Designing a nanobody against a Mucilaginibacter prolyl isomerase

The target is a peptidyl-prolyl cis-trans isomerase from Mucilaginibacter, or possibly one domain of it.

Target sequence: MYYQVVKPGTGAAATINSTVTVNYRGKLLNGPPFDSANGYSSPLAALVRGWQIGVPHIKAGGNIVLFVPSALGYGGASLGPIPPNSVLIFDIDLTGVK

The site includes strand residues Tyr24, Phe34, Asp35 and Tyr40, helical Ala46 and Trp51, and loop residues Leu47, Val48, Tyr74 and Ser78 through Ile82.

Starting nanobody: QVQLVESGGGLVQAGGSLRLSCAASGSTSRIEVMGWYRQAPGKERELVAAILLLYGTTYYADSVKGRFTISRDNAKNTVYLQMNSLKPEDTAVYYCAARLKPQPELYWGQGTQVTVSS

The two are predicted to dock like this:
Amino acid sequence: MYYQVVKPGTGAAATINSTVTVNYRGKLLNGPPFDSANGYSSPLAALVRGWQIGVPHIKAGGNIVLFVPSALGYGGASLGPIPPNSVLIFDIDLTGVK
Amino acid sequence: QVQLVESGGGLVQAGGSLRLSCAASGSTSRIEVMGWYRQAPGKERELVAAILLLYGTTYYADSVKGRFTISRDNAKNTVYLQMNSLKPEDTAVYYCAARLKPQPELYWGQGTQVTVSS
């Protein structure tokens, strides 16, 4: 998996046991966006493995771009508009950590 | 933590139509994509149609293109599958499925039987 820390952040560090609050945009590699959200909150452990690996590289107030290969994303269980074995690009603003 | 409830299945003659509905409840704002799978006896479950809830982008399996249409009620967390020109090979249990914002697992309904008689 490849990632780019755009801003490291200054707030709380995210760990696998954290609940994270994010603004994010998801798109296919060379393809259209498939989702976005503002103020989305979730336990990090419930999210795709690429997020579990990538998000702890920043603190609250940070921004990271993840290039998530299929094995760390949806794998073969993607629903059709997100084809199986897709590489996903997530631009993530980490706005809160609990 | 979403529940999916299918309705609209039944018995229909070949060439006929049915409309399936899937109502989502619970954490519905967290849903990224909804769709329909089907499983005929002795076969693997296959994706039939899906729709991205934010962008409206649709997908159809080749076997149903031009006959089936997926749509969403923007005011409700309900998706529909309009099935026209039904064939005996469309006979299956049809399952509604959803994935939450970027979670790996699919949520499933209990399924509704569609039987197409020749």

Numbering runs sequentially along each chain, not by an antibody scheme. All structures and binding effects here are computed, and only experiments could confirm them. Each round alters the working design, the best nanobody so far, and is compared with it.

Problem 1. Make a call on tyrosine 59 to isoleucine with lysine 101 to arginine: keep, cut, or indifferent?

Solution. Cut; predicted binding worsens sharply. Lys101, in CDR3, forms a salt bridge with target Asp35 and hydrogen bonds with Ser36 and Tyr40, while CDR2's Tyr59 rests on target Gly80 and Pro81. Arginine preserves the charge but changes the shape. The variant cannot be placed reliably, and either substitution could be responsible.

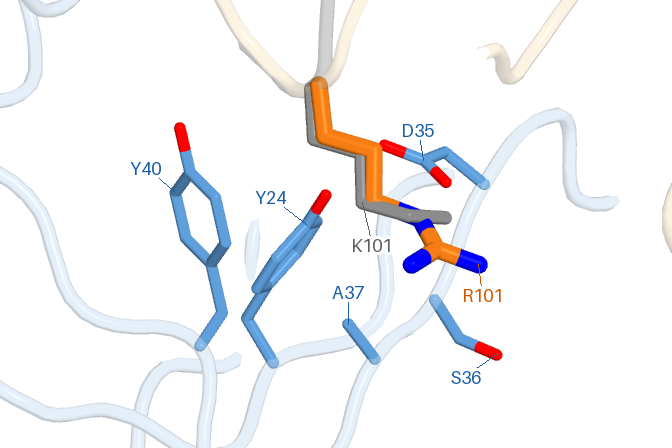
Lysine 101 to arginine near Asp35, Ser36 and Tyr40, with the old side chain gray, the new one orange and target residues blue. In every panel, a dashed line is a polar contact in that particular model; the text counts only contacts that most of the models share.

Problem 2. Do leucine 54 to isoleucine and tyrosine 59 to isoleucine together affect predicted binding?

Solution. They seem to: it weakens greatly. CDR2's Leu54 lies against target Asp35 and Ser36, but the variant's position is uncertain. Both rounds so far remove the Tyr59 ring, making that loss a suspect, though it is never tested alone.

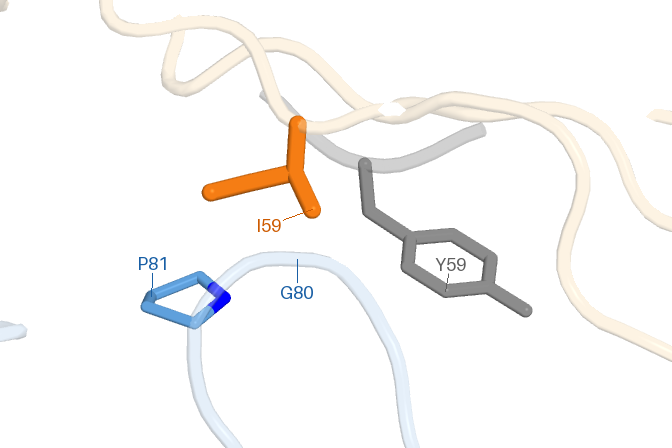
Tyrosine 59 to isoleucine beside target Gly80 and Pro81.

Problem 3. Is the target predicted to be bound less tightly after valine 33 to tyrosine and proline 104 to phenylalanine?

Solution. Yes, far less tightly. Val33 in CDR1 touches target Leu79, and Pro104 in CDR3 touches target Val48. Two large rings might crowd these spots, but no dependable complex emerges to show it.

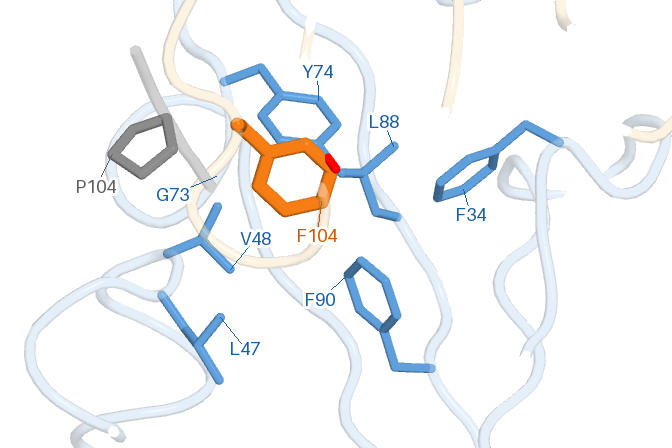
Proline 104 to phenylalanine near target Leu47, Val48 and Tyr74, with the variant laid onto the earlier pose.

Problem 4. Do valine 33 to alanine and proline 104 to leucine make the modelled binder stickier?

Solution. No, much less sticky, again without a trustworthy placement. Bulk at binder position 33 cannot explain both rounds, since alanine is smaller. Both remove Pro104, whose rigidity may help shape CDR3.

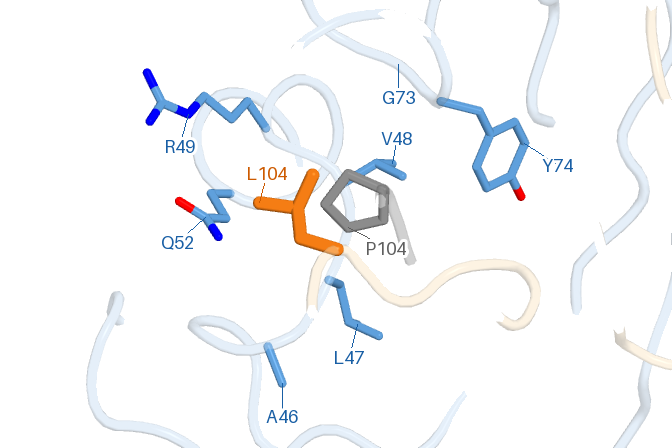
Proline 104 to leucine near target Ala46, Leu47 and Val48.

Problem 5. Keep, cut, or indifferent: what is your call on alanine 50 to valine?

Solution. Cut; computed binding falls steeply. CDR2's Ala50 meets target Pro81, and adding just two methyl groups leaves the binding arrangement unresolved. There is probably little spare room here.

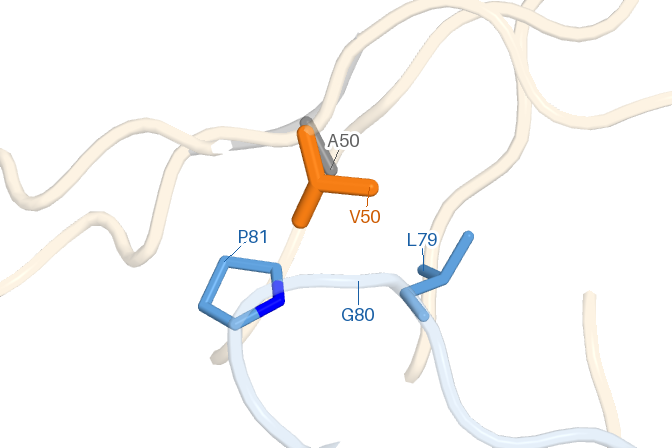
Alanine 50 to valine near target Leu79, Gly80 and Pro81, with the variant laid onto the earlier pose.

Problem 6. Say whether glutamate 32 to leucine affects predicted binding.

Solution. It seems to: binding improves in the model, and Leu32 joins the working design. Glu32, in CDR1, hydrogen bonds to target Tyr74 but holds a negative charge close to target Asp35. Leucine gives up that bond and nestles against Phe34, Asp35 and Tyr74. Removing the repulsion and offering the aromatic rings a nonpolar partner probably outweighs the loss.

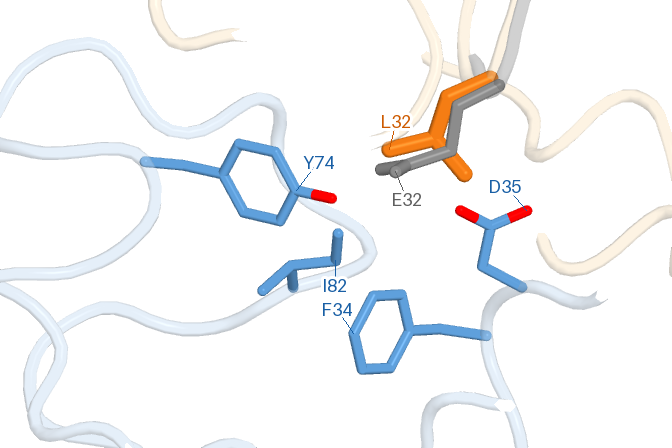
Glutamate 32 to leucine among target Phe34, Asp35 and Tyr74.

Problem 7. Should we expect a looser hold after tyrosine 55 to isoleucine and proline 102 to tryptophan?

Solution. Yes, a far looser hold is predicted, with no reliable docking. CDR2's Tyr55 covers target Pro33, Phe34 and Asp35. CDR3's Pro102 sits among target Tyr24, Tyr40 and Trp51, its backbone hydrogen bonded to that of Val48. Tryptophan may overfill this pocket, or isoleucine may cover too little.

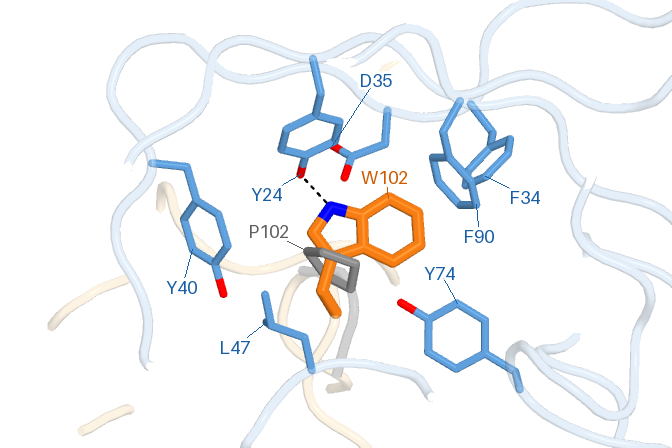
Proline 102 to tryptophan near target Tyr24, Tyr40 and Phe90.

Problem 8. Is the binder predicted to be stickier with threonine 57 to asparagine and lysine 101 to leucine?

Solution. No, the model finds it much less sticky and cannot settle its position. CDR2's Thr57 only grazes target Pro81, whereas leucine cannot replace the salt bridge from Lys101 to target Asp35. The lysine is the likelier loss.

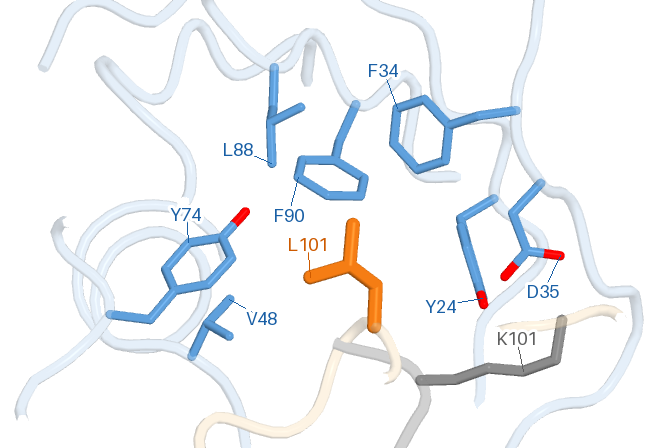
Lysine 101 to leucine near target Tyr24, Phe34 and Asp35.

Problem 9. Judge leucine 52 to phenylalanine with tyrosine 59 to asparagine: keep, cut, or indifferent?

Solution. Cut; predicted binding is much worse. CDR2's Leu52 touches target Phe34, Pro81 and Ile82, but phenylalanine retains only Ile82. Asn59 makes no lasting contact where tyrosine covered Gly80 and Pro81. Binder Arg30 trades target Tyr40 and Ser41 for Tyr24 and Asp35, suggesting that the nanobody shifts as its grip on Pro81 slips.

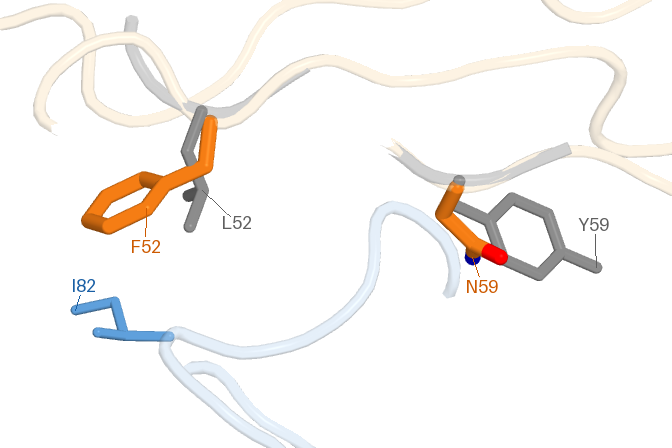
Leucine 52 to phenylalanine and tyrosine 59 to asparagine with target Ile82, the old binder laid onto the new pose.

Problem 10. Does computed binding respond to leucine 32 to asparagine plus valine 33 to alanine?

Solution. It seems to: it drops heavily, leaving the placement in doubt. Leu32 meets the rings of target Phe34 and Tyr74, while Val33 now touches target Leu79 and Pro81. A polar residue and a smaller one plausibly strip away too much nonpolar contact.

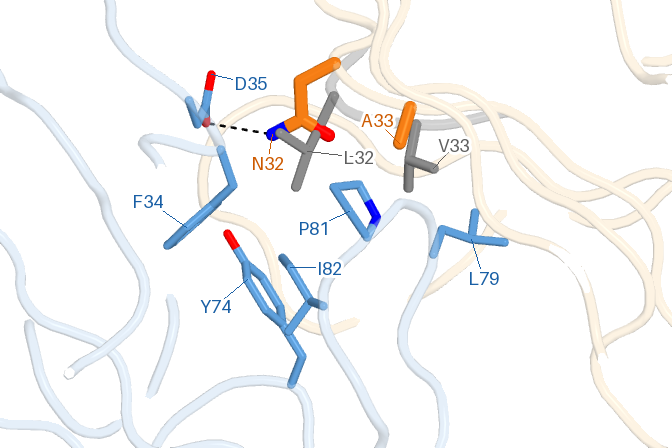
Leucine 32 to asparagine and valine 33 to alanine near target Phe34, Tyr74, Leu79 and Pro81.

Problem 11. Will the modelled target be held less tightly after glutamine 103 to arginine and leucine 106 to valine?

Solution. No, more tightly by prediction, so both CDR3 substitutions are carried forward. Gln103 only brushes the target, whereas the longer arginine settles against Ala46. Val106 loses leucine's contact with target Leu79, which binder Arg99 now reaches. The binder's framework residues Tyr37 and Leu47 switch from Leu79 to Ser78. Neither substitution can be credited separately.

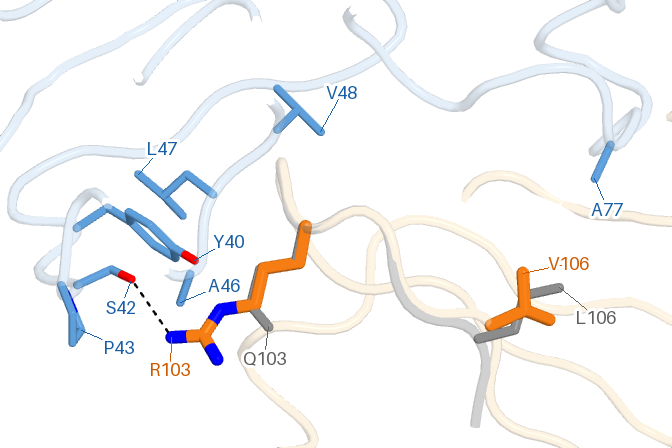
Glutamine 103 to arginine and leucine 106 to valine near target Ser42, Ala46 and Leu47.

Problem 12. Does leucine 100 to methionine make the binder stickier in the model?

Solution. No, it is predicted to be about equally sticky, and the working design stands. Either side chain at this CDR3 position merely skims target Tyr74. Binder Arg103 gains contact with target Leu47, without evident benefit.

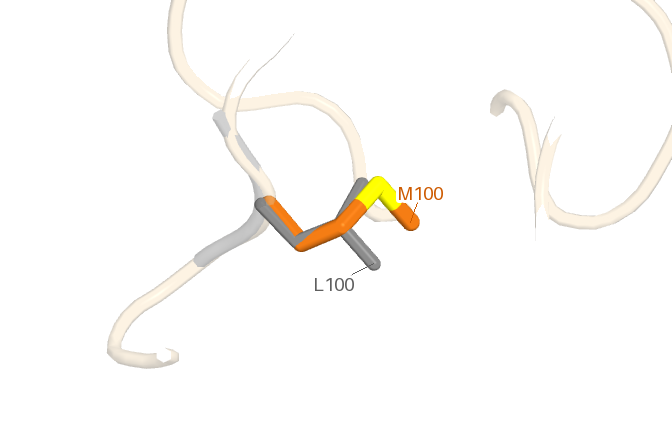
Leucine 100 to methionine, with no target residue close enough to draw.

Problem 13. Make a call on leucine 52 to glycine with lysine 101 to tryptophan: keep, cut, or indifferent?

Solution. Cut; predicted binding deteriorates badly, and no credible complex forms. Glycine removes the side chain touching target Phe34 and Pro81, and tryptophan puts uncharged bulk in place of Asp35's salt-bridge partner. Either could be costly.

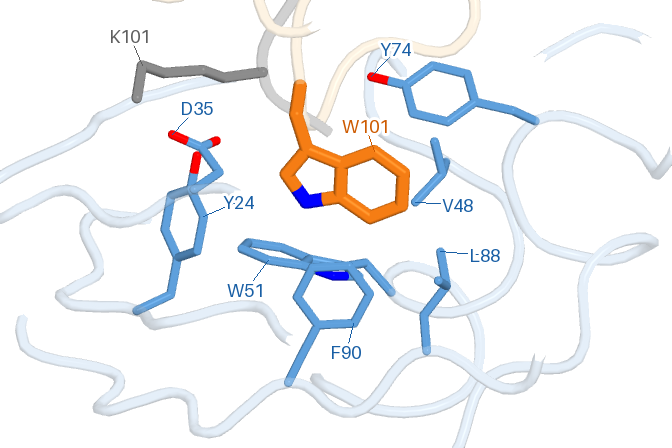
Lysine 101 to tryptophan near target Tyr24, Asp35 and Trp51.

Problem 14. Say whether leucine 52 to tyrosine with proline 102 to alanine affects predicted binding.

Solution. It seems to: binding weakens in the model. Tyr52 keeps target Pro81 but exchanges Phe34 for Ile82. Ala102 retains target Val48 and Trp51 and adds a backbone hydrogen bond to Tyr74, yet loses Tyr24 and Tyr40. The lost aromatic contacts may outweigh the new bond.

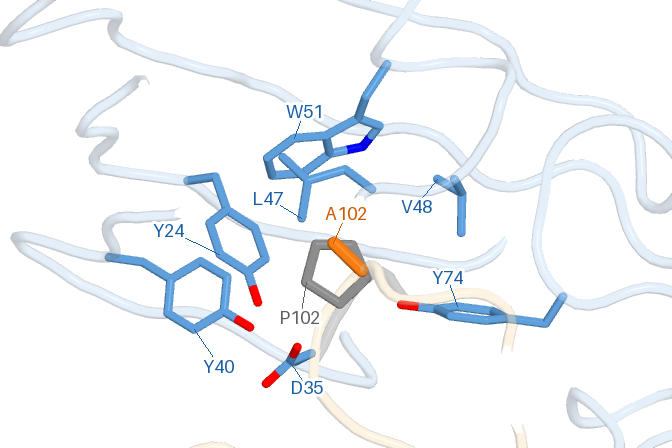
Proline 102 to alanine near target Tyr24, Val48, Trp51 and Tyr74.

Problem 15. Is the target expected to be bound less tightly after tyrosine 59 to phenylalanine and leucine 100 to valine?

Solution. Yes, less tightly, as computed. Phe59 still lies on target Gly80 and Pro81, and Val100 loses only a faint touch on target Tyr74. The contacts do not explain the decline.

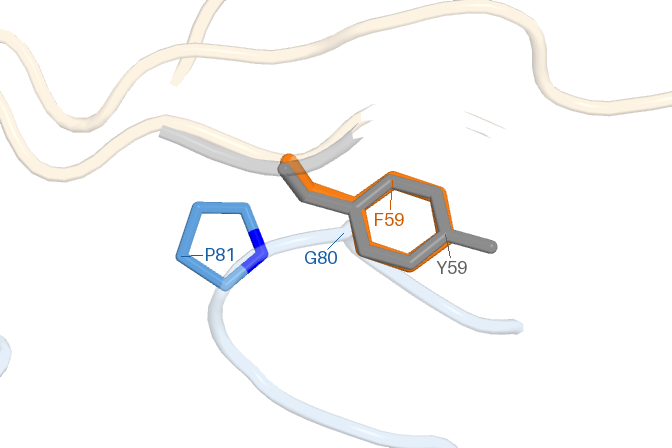
Tyrosine 59 to phenylalanine beside target Gly80 and Pro81.

Problem 16. Do leucine 100 to methionine and proline 102 to valine make the modelled binder stickier?

Solution. Yes, it is predicted to be stickier, and both are kept. Met100 stays peripheral. Val102 preserves contact with target Tyr24 and Trp51 and the bond to Val48, trades Tyr40 for Leu47, and gains a backbone hydrogen bond to Tyr74. Unlike proline, valine has a backbone NH to donate, and it should fill the pocket better than alanine. Since methionine alone changes little, valine probably drives the gain.

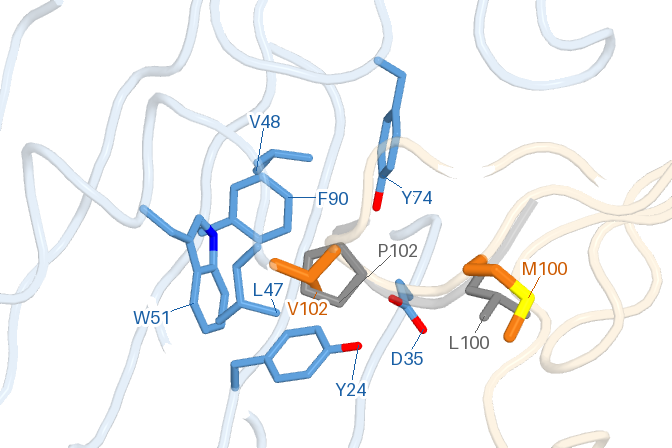
Proline 102 to valine and leucine 100 to methionine, with target Tyr24, Leu47, Val48, Trp51 and Tyr74.

The best design overall comes from round 16 and carries Leu32, Met100, Val102, Arg103 and Val106. Its interface is confidently modelled, and its predicted binding is far better than the starting nanobody's.

Final sequence: QVQLVESGGGLVQAGGSLRLSCAASGSTSRILVMGWYRQAPGKERELVAAILLLYGTTYYADSVKGRFTISRDNAKNTVYLQMNSLKPEDTAVYYCAARMKVRPEVYWGQGTQVTVSS

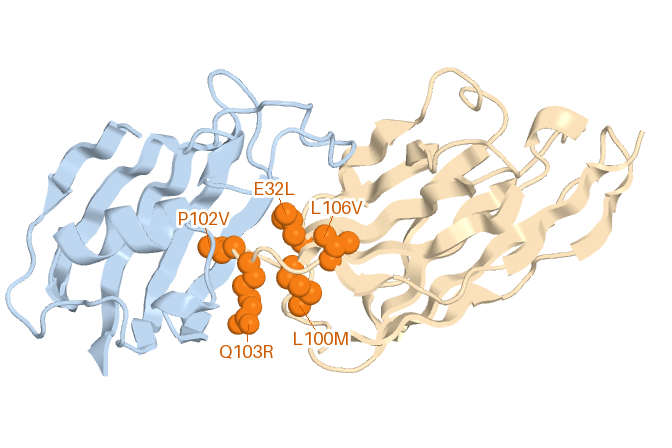
The final complex, with the target pale blue, the binder pale orange and side chains that differ from the start as orange spheres.

For this target, the predictions favor a compact nonpolar residue at binder position 102, reaching target Tyr24, Leu47 and Trp51 while its backbone bonds to Val48 and Tyr74. Near target Asp35, they favor lysine at 101 and leucine rather than an acid at 32. Arg103, adopted together with Val106, ends up touching target Ala46 and Leu47 and hydrogen bonding to Ser42.

They also favor keeping Leu52, Leu54 and Tyr55 over the target's Pro33 to Ser36 stretch, Tyr59 on Gly80 and Pro81, and a small residue at 50. Designs with aromatic rings at 52, 101 or 102, or without Val33 or Pro104, all fare worse in the model, so these changes are best avoided, although each is tested only as part of a pair.